# Edits to a minibinder against a Spiroplasma DJ-1/PfpI family protein

The target was a DJ-1/PfpI family protein from Spiroplasma.

Target sequence: MSDIKAAIFLATGYEMGEAIITIDLLRRAKITVDLVSVTEELLVKSSHNVEIKCDKIIQTINFSDYKILILPGGSTGVENLNQVQLLKDKLVEFSNDENKLVAAICAAPQILGQLNLLDNKKVTFYPGCDQGLDKAIKTSEPVVVSGNIITGKSIGCAFQFALKIVSILLNKASADEVKQALEF

Starting binder sequence: NRDYEAIYKRFLKNGEYKRASEIYVLLEVYRILKRLLKKAKDAGDEEKIAEYEAAIKYYEEEMDKF

Predicted complex (target, then binder):
Amino acid sequence: MSDIKAAIFLATGYEMGEAIITIDLLRRAKITVDLVSVTEELLVKSSHNVEIKCDKIIQTINFSDYKILILPGGSTGVENLNQVQLLKDKLVEFSNDENKLVAAICAAPQILGQLNLLDNKKVTFYPGCDQGLDKAIKTSEPVVVSGNIITGKSIGCAFQFALKIVSILLNKASADEVKQALEF
Amino acid sequence: NRDYEAIYKRFLKNGEYKRASEIYVLLEVYRILKRLLKKAKDAGDEEKIAEYEAAIKYYEEEMDKF
């Protein structure tokens, strides 16, 4: 495992495909990824009723240990993530720190938009999930990088989203190795 | 241990709303951890006890900065 740590935040109703693809590809690149429950329990149920045991609850992590905070989609999961003030405060902190990264896919970019973190920035998102994005430069690209903020369109773009994160956290060669191993 | 609730209330009374909001979030996490620690102690879960005690110490240190 590299020294770089990522945290992916899971709430009840998260999109499991987006989360698992991201976890899988980052771990293939030997990035330490902590699955962080935003509930008080380690078991978190997805939008399609699959339970996953997270590594940690949000109350016990030290956010300074992480290079990147990652938000999966799922409308219900995003609504639940948006209720977690500690997470939102840290998203603002990370977004304002040029040495840190924030990534959000599908419906999750709305959280960043509602925090006014996407004003005048190019973003992508799931069509119709654009609350708080009025001042963003909306695109339909699979993945968009705007400074230290990475957005992904949807579950169908989750592989590109994860590979872009690997490329930024490590380098293009590491991302290409993961991509090749997946038989792209 | 400092009385963090009294500090929060003082910030509110003095109109220091940004500081009040910041310490309130930390205080909510701290209260959750104290409850979880009690549950872990009641269950004899040594690994969770150690984890929650470390987290409590971290949040006490953060709140002490106020």

All structures and effects on binding were predicted computationally rather than measured.

## 1. Arg35Tyr+Glu51Ile

Arg35Tyr+Glu51Ile was predicted to be strongly deleterious relative to the starting design. Binder Arg35, on helix 2, had formed a salt bridge with target Glu40, while binder Glu51, on helix 3, had hydrogen-bonded to target Thr60. Tyrosine lacks the positive charge and isoleucine has no polar side-chain group, so either edit could explain why the mutant could not be placed reliably on the target.

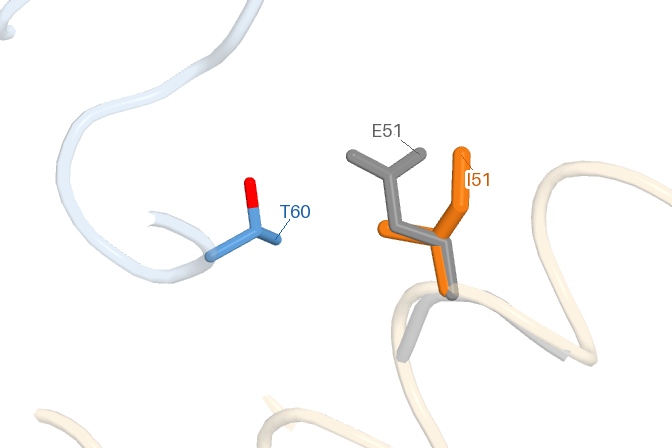
Glu51Ile near target Thr60, overlaid on the earlier design's pose, with the old side chain gray, the new one orange and the target blue. In every panel, a dashed line is a polar contact in that particular model; the discussion ignores those that don't recur across predictions.

## 2. Arg35Asn

Arg35Asn alone ranked far lower than the starting design, and its binding position was uncertain. Asparagine is short and neutral and cannot reproduce the salt bridge to target Glu40. This single edit suggested that arginine's charge, reach or both helped anchor the binder.

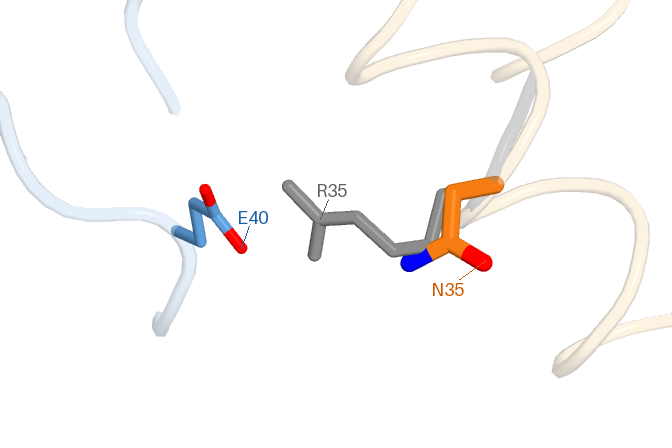
Arg35Asn near target Glu40, overlaid on the earlier design's pose.

## 3. Val25Thr+Ala55Gly+Tyr59Met

Val25Thr+Ala55Gly+Tyr59Met was computed to be highly unfavorable, with no dependable bound arrangement. Binder Val25 had rested against target Gln85 and Leu86, and binder Ala55 against target Thr60. Binder Tyr59 had only grazed the target. Glycine removes a packing methyl group and tends to destabilize helices, a possible cause that was not isolated from the other edits.

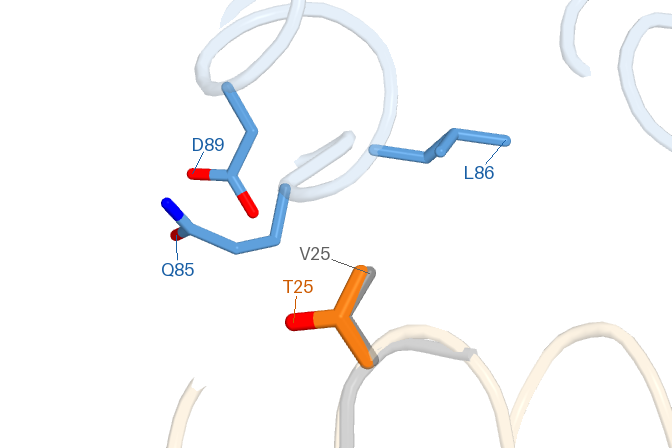
Val25Thr near target Gln85, Leu86 and Asp89, overlaid on the earlier design's pose.

## 4. Tyr59Arg

Tyr59Arg was predicted to be beneficial and became the best design so far. On helix 3, the tyrosine had made only glancing contact with target Ile58, Gln59, Ile61 and Leu86. The arginine instead hydrogen-bonded to the backbone of target Ile58, Gln59 and Ile61. Its long side chain ends in a cluster of donors, which probably suited the carbonyl oxygens where this target helix gives way to a loop.

Nearby, binder Tyr58 gained a hydrogen bond to target Asn62, and binder Glu62 gained a salt bridge with target Lys90.

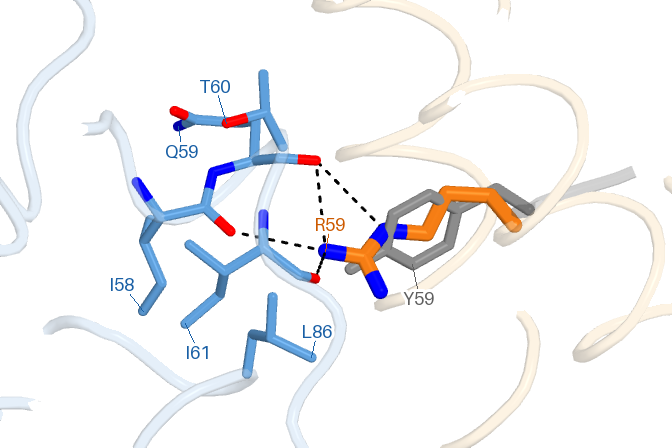
Tyr59Arg with target Ile58, Gln59, Thr60, Ile61 and Leu86.

## 5. Glu22Ile+Val25Thr+Tyr30Arg

Glu22Ile+Val25Thr+Tyr30Arg ranked higher than the best design so far, and all three helix 2 edits were carried forward. Binder Glu22 had lacked a persistent target contact, whereas Ile22 brushed target Asp89. Binder Thr25, similar in shape to valine, preserved the packing against target Gln85 and Leu86. Binder position 30 stayed out of regular contact. Removing a negative charge near target Asp89 may have helped, but no edit could be credited individually.

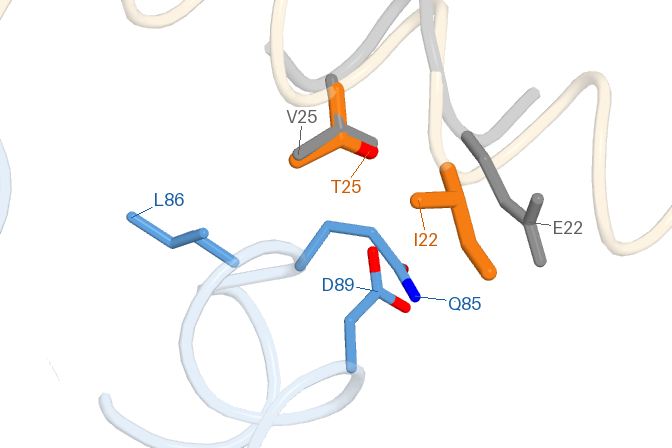
Val25Thr and Glu22Ile with target Gln85, Leu86 and Asp89.

## 6. Tyr24Lys+Ile32Thr

Tyr24Lys+Ile32Thr was computed to be favorable and became the best design so far. Binder position 24 had no lasting target contact before or after. Binder Ile32 had lain against target Glu40 and Gln59, and the smaller Thr32 retained only the Glu40 contact. A more polar neighbor may have suited that carboxylate, although the contacts alone did not explain the gain.

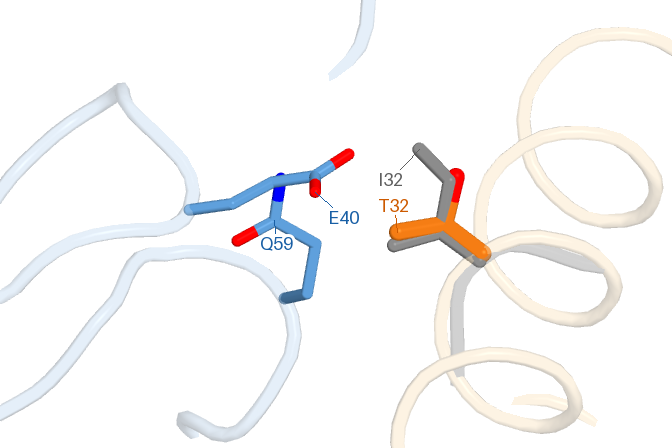
Ile32Thr with target Glu40 and Gln59.

## 7. Leu33Ala+Glu51Leu+Ala55Asp

Leu33Ala+Glu51Leu+Ala55Asp ranked far below the best design so far and yielded no reliable pose. The edits shortened binder Leu33, which had packed against target Gln59, and removed the carboxylate through which binder Glu51 had bonded to target Thr60. They also put a charge where binder Ala55 had met that threonine. Any of these could have disrupted the fit.

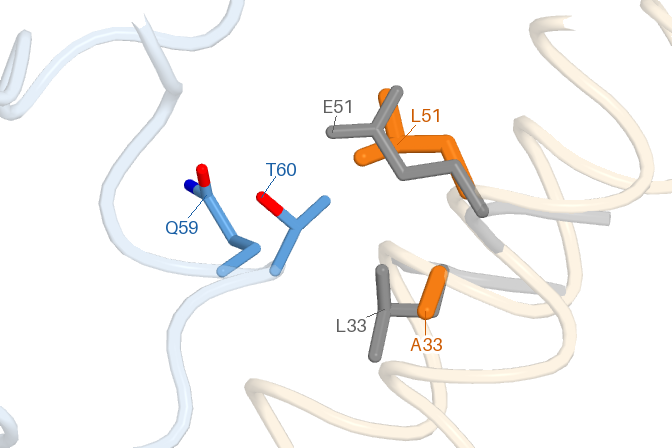
Glu51Leu and Leu33Ala near target Gln59 and Thr60, overlaid on the earlier design's pose.

## 8. Val29Thr+Glu61Asp

A strongly deleterious effect was predicted for Val29Thr+Glu61Asp. Binder Val29 had contacted target Gln59 and Leu86, but Thr29 kept only Gln59. Binder Thr25 also lost target Gln85, and the salt bridge from binder Glu62 to target Lys90 disappeared. A hydroxyl was probably a poorer partner than a methyl for the nonpolar leucine. Binder position 61 was not in steady contact in either form, though aspartate could have weakened helix 3.

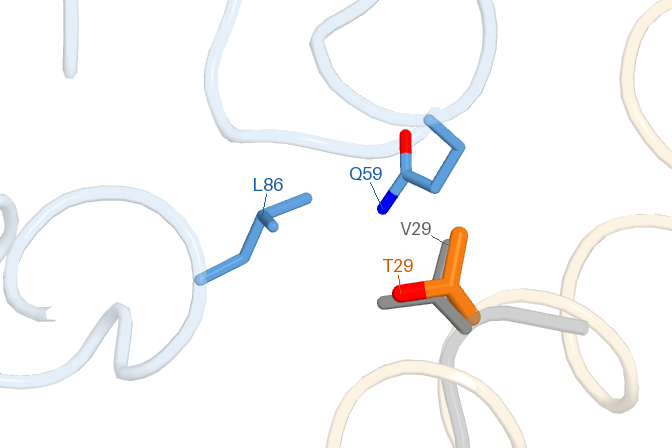
Val29Thr with target Gln59 and Leu86.

## 9. Ile22Val+Ala55Asn+Tyr58Phe

Ile22Val+Ala55Asn+Tyr58Phe ranked much lower than the best design so far. Binder Val22 lost the light contact with target Asp89. Binder Asn55 still met target Thr60, and binder Phe58 lay against target Asn62 as the tyrosine had. However, binder Glu51 no longer hydrogen-bonded to target Thr60, possibly because the larger residue one helical turn away altered the fit.

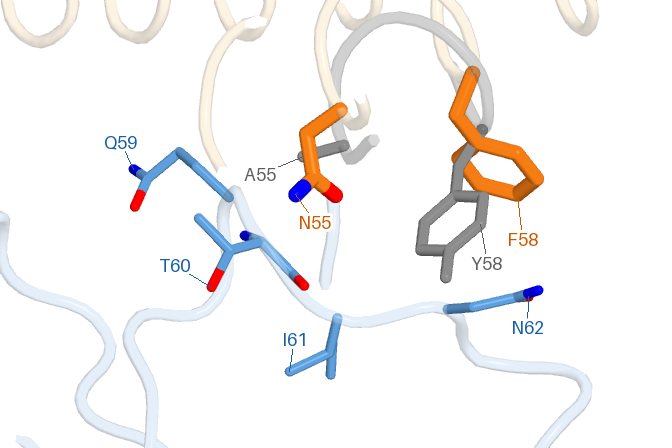
Tyr58Phe and Ala55Asn with target Gln59, Thr60, Ile61 and Asn62.

## 10. Thr32Glu+Ala55Asn

Thr32Glu+Ala55Asn was computed to be very unfavorable, and the binder's placement was uncertain. Binder Thr32 had sat against target Glu40, so a glutamate there would be expected to cause repulsion. Asparagine at binder position 55 may also have crowded target Thr60. The two effects could not be separated.

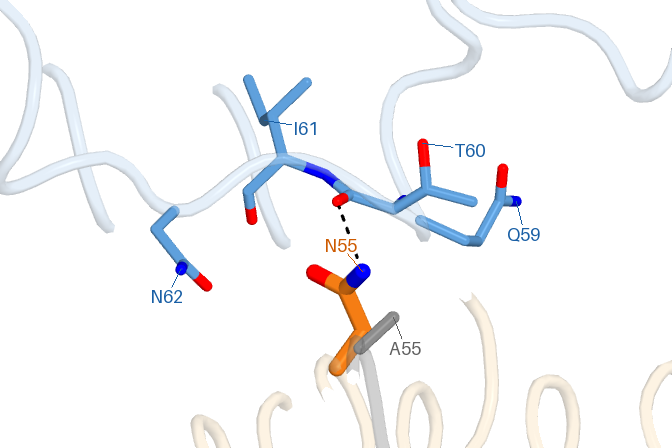
Ala55Asn with target Gln59, Thr60, Ile61 and Asn62.

## 11. Lys9Tyr+Arg19Lys

Lys9Tyr+Arg19Lys was predicted to be roughly neutral and was not retained. Neither binder position, on helices 1 and 2 respectively, engaged the target consistently before or after editing, which fitted the small effect.

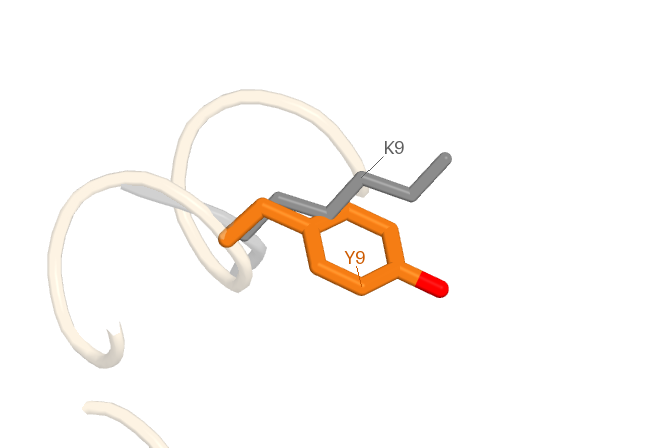
Lys9Tyr, with no target residue close enough to be drawn.

## 12. Ile22Trp+Leu36Ala

Ile22Trp+Leu36Ala ranked far lower than the best design so far. Binder Trp22 spread across target Leu86, Asp89 and Lys90, while shortening binder Leu36 removed a faint contact with target Glu40 and left one with target Ile57. Binder Lys39 gained a salt bridge with target Glu41, and binder Tyr52 reached target Ile57.

These additions came with the loss of the salt bridge from binder Glu62 to target Lys90. The bulky indole may have displaced that pairing or shifted the binder, so more contact did not mean better predicted binding.

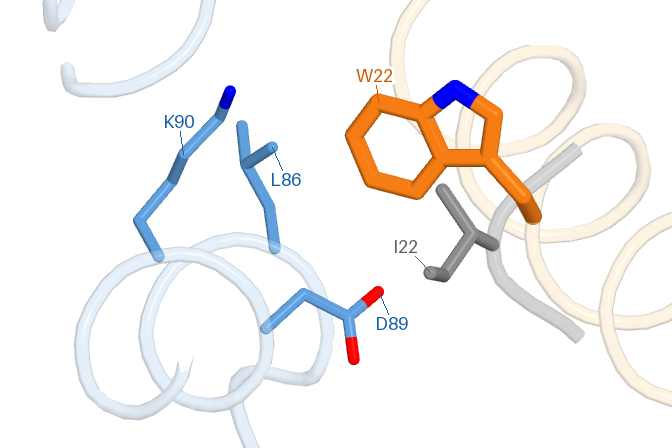
Ile22Trp with target Leu86, Asp89 and Lys90.

## 13. Ile22Leu+Glu62Leu

Ile22Leu+Glu62Leu was predicted to be highly deleterious. Binder Leu62 could not replace glutamate's salt bridge with target Lys90, and binder Leu22 no longer reached target Asp89. Packing of binder Thr25 on target Gln85 and of binder Val29 on target Leu86 also vanished, suggesting that this whole side of the interface had loosened.

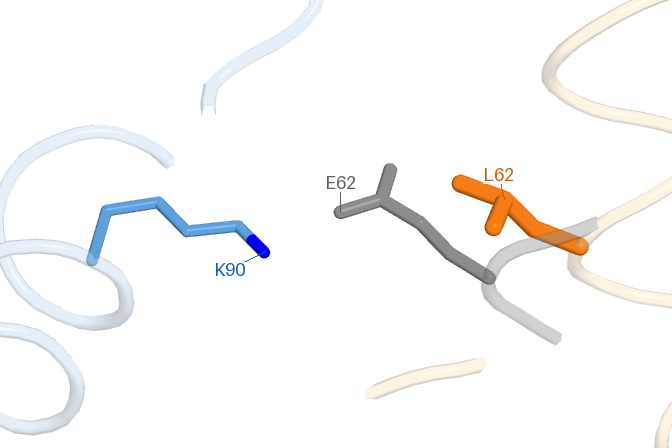
Glu62Leu with target Lys90.

## 14. Ile22Lys+Arg59Tyr

Ile22Lys+Arg59Tyr was computed to be unfavorable. Binder Lys22 only skimmed target Asp89 and formed no salt bridge despite its opposite charge. The restored binder Tyr59 leaned on target Leu86 in place of arginine's backbone hydrogen bonds to target Gln59 and Ile61. Binder Glu62 also lost target Lys90. This largely reversed the changes in mutant 4, supporting a role for arginine in organizing the region.

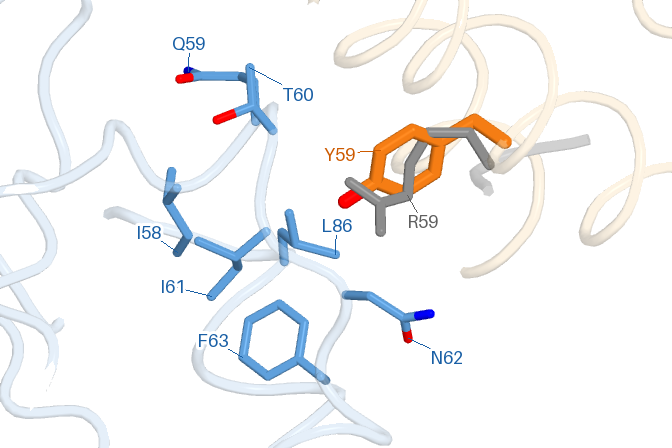
Arg59Tyr with target Ile58 through Phe63 and Leu86.

## 15. Arg35Lys+Arg59Glu+Glu62Lys

Arg35Lys+Arg59Glu+Glu62Lys ranked far beneath the best design so far. Binder Lys35 maintained the salt bridge to target Glu40, so the charge reversals were the likelier causes. Binder Glu59, unable to donate hydrogen bonds to backbone carbonyls, made only marginal contact with target Gln59. Binder Lys62, now alike in charge to target Lys90, lost that partner. The hydrogen bond from binder Glu51 to target Thr60 was also absent.

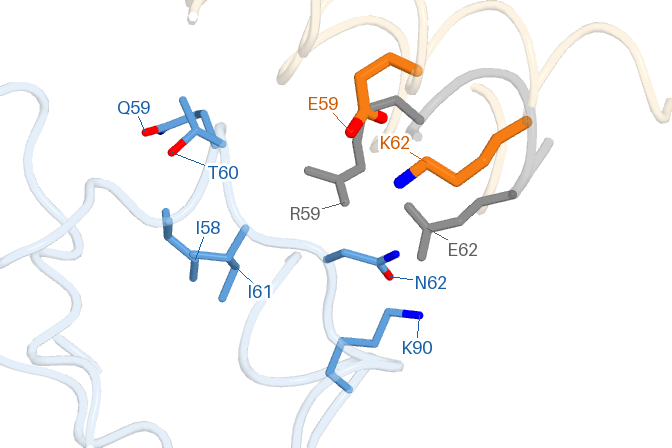
Arg59Glu and Glu62Lys with target Ile58 through Asn62 and Lys90.

## 16. Arg35Gln+Ala55Leu

The predicted effect of Arg35Gln+Ala55Leu was strongly deleterious. The neutral binder Gln35 lost target Glu40, as did binder Thr32. Binder Leu55 still packed against target Thr60, but binder Leu33 moved from target Gln59 to Thr60, and binder Glu51 lost its hydrogen bond. Both the missing charge and crowding by the leucine may have contributed.

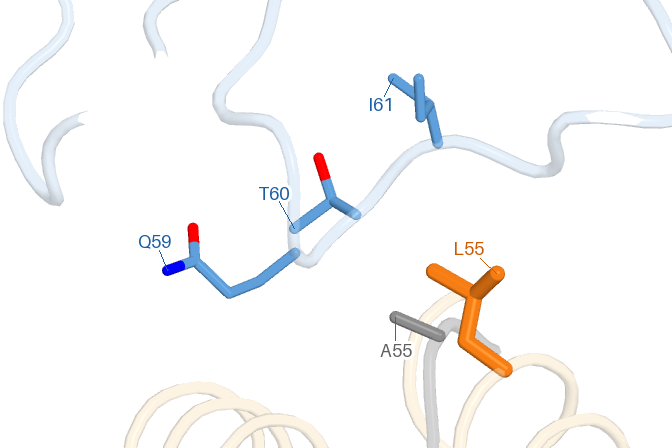
Arg35Gln's companion edit, Ala55Leu, with target Gln59, Thr60 and Ile61.

## Final design and target preferences

The best design overall was mutant 6, carrying Glu22Ile+Tyr24Lys+Val25Thr+Tyr30Arg+Ile32Thr+Tyr59Arg. It ranked far higher than the starting design, and its interface was predicted with confidence.

Final binder sequence: NRDYEAIYKRFLKNGEYKRASIIKTLLEVRRTLKRLLKKAKDAGDEEKIAEYEAAIKYREEEMDKF

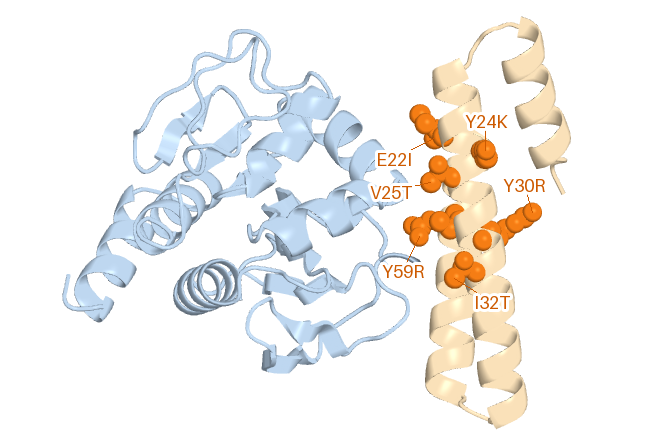
The final complex, with the target pale blue, the binder pale orange and side chains that differ from the start as orange spheres.

The predictions favored polar anchors on binder helices 2 and 3. Single edits gave the clearest support to binder Arg35, paired with target Glu40, and binder Arg59, bonded to the backbone of target Gln59 and Ile61. Combined edits also pointed to binder Glu51 for target Thr60 and binder Glu62 for target Lys90.

Around these anchors, the predictions favored close packing. Binder Thr25 covered target Gln85 and Leu86, the nonpolar binder Val29 met target Gln59 and Leu86, and binder Leu33 lay against target Gln59. Binder Thr32 offered a small, uncharged neighbor to target Glu40. Binder Tyr52 and the compact Ala55 packed on target Thr60, and binder Tyr58 on target Asn62.

The predictions argued against neutralizing or reversing the charged anchors. They also disfavored mutants with glycine or anything larger than alanine at binder position 55, threonine at 29, glutamate at 32 or tryptophan at 22, although each of these was tried only alongside other edits.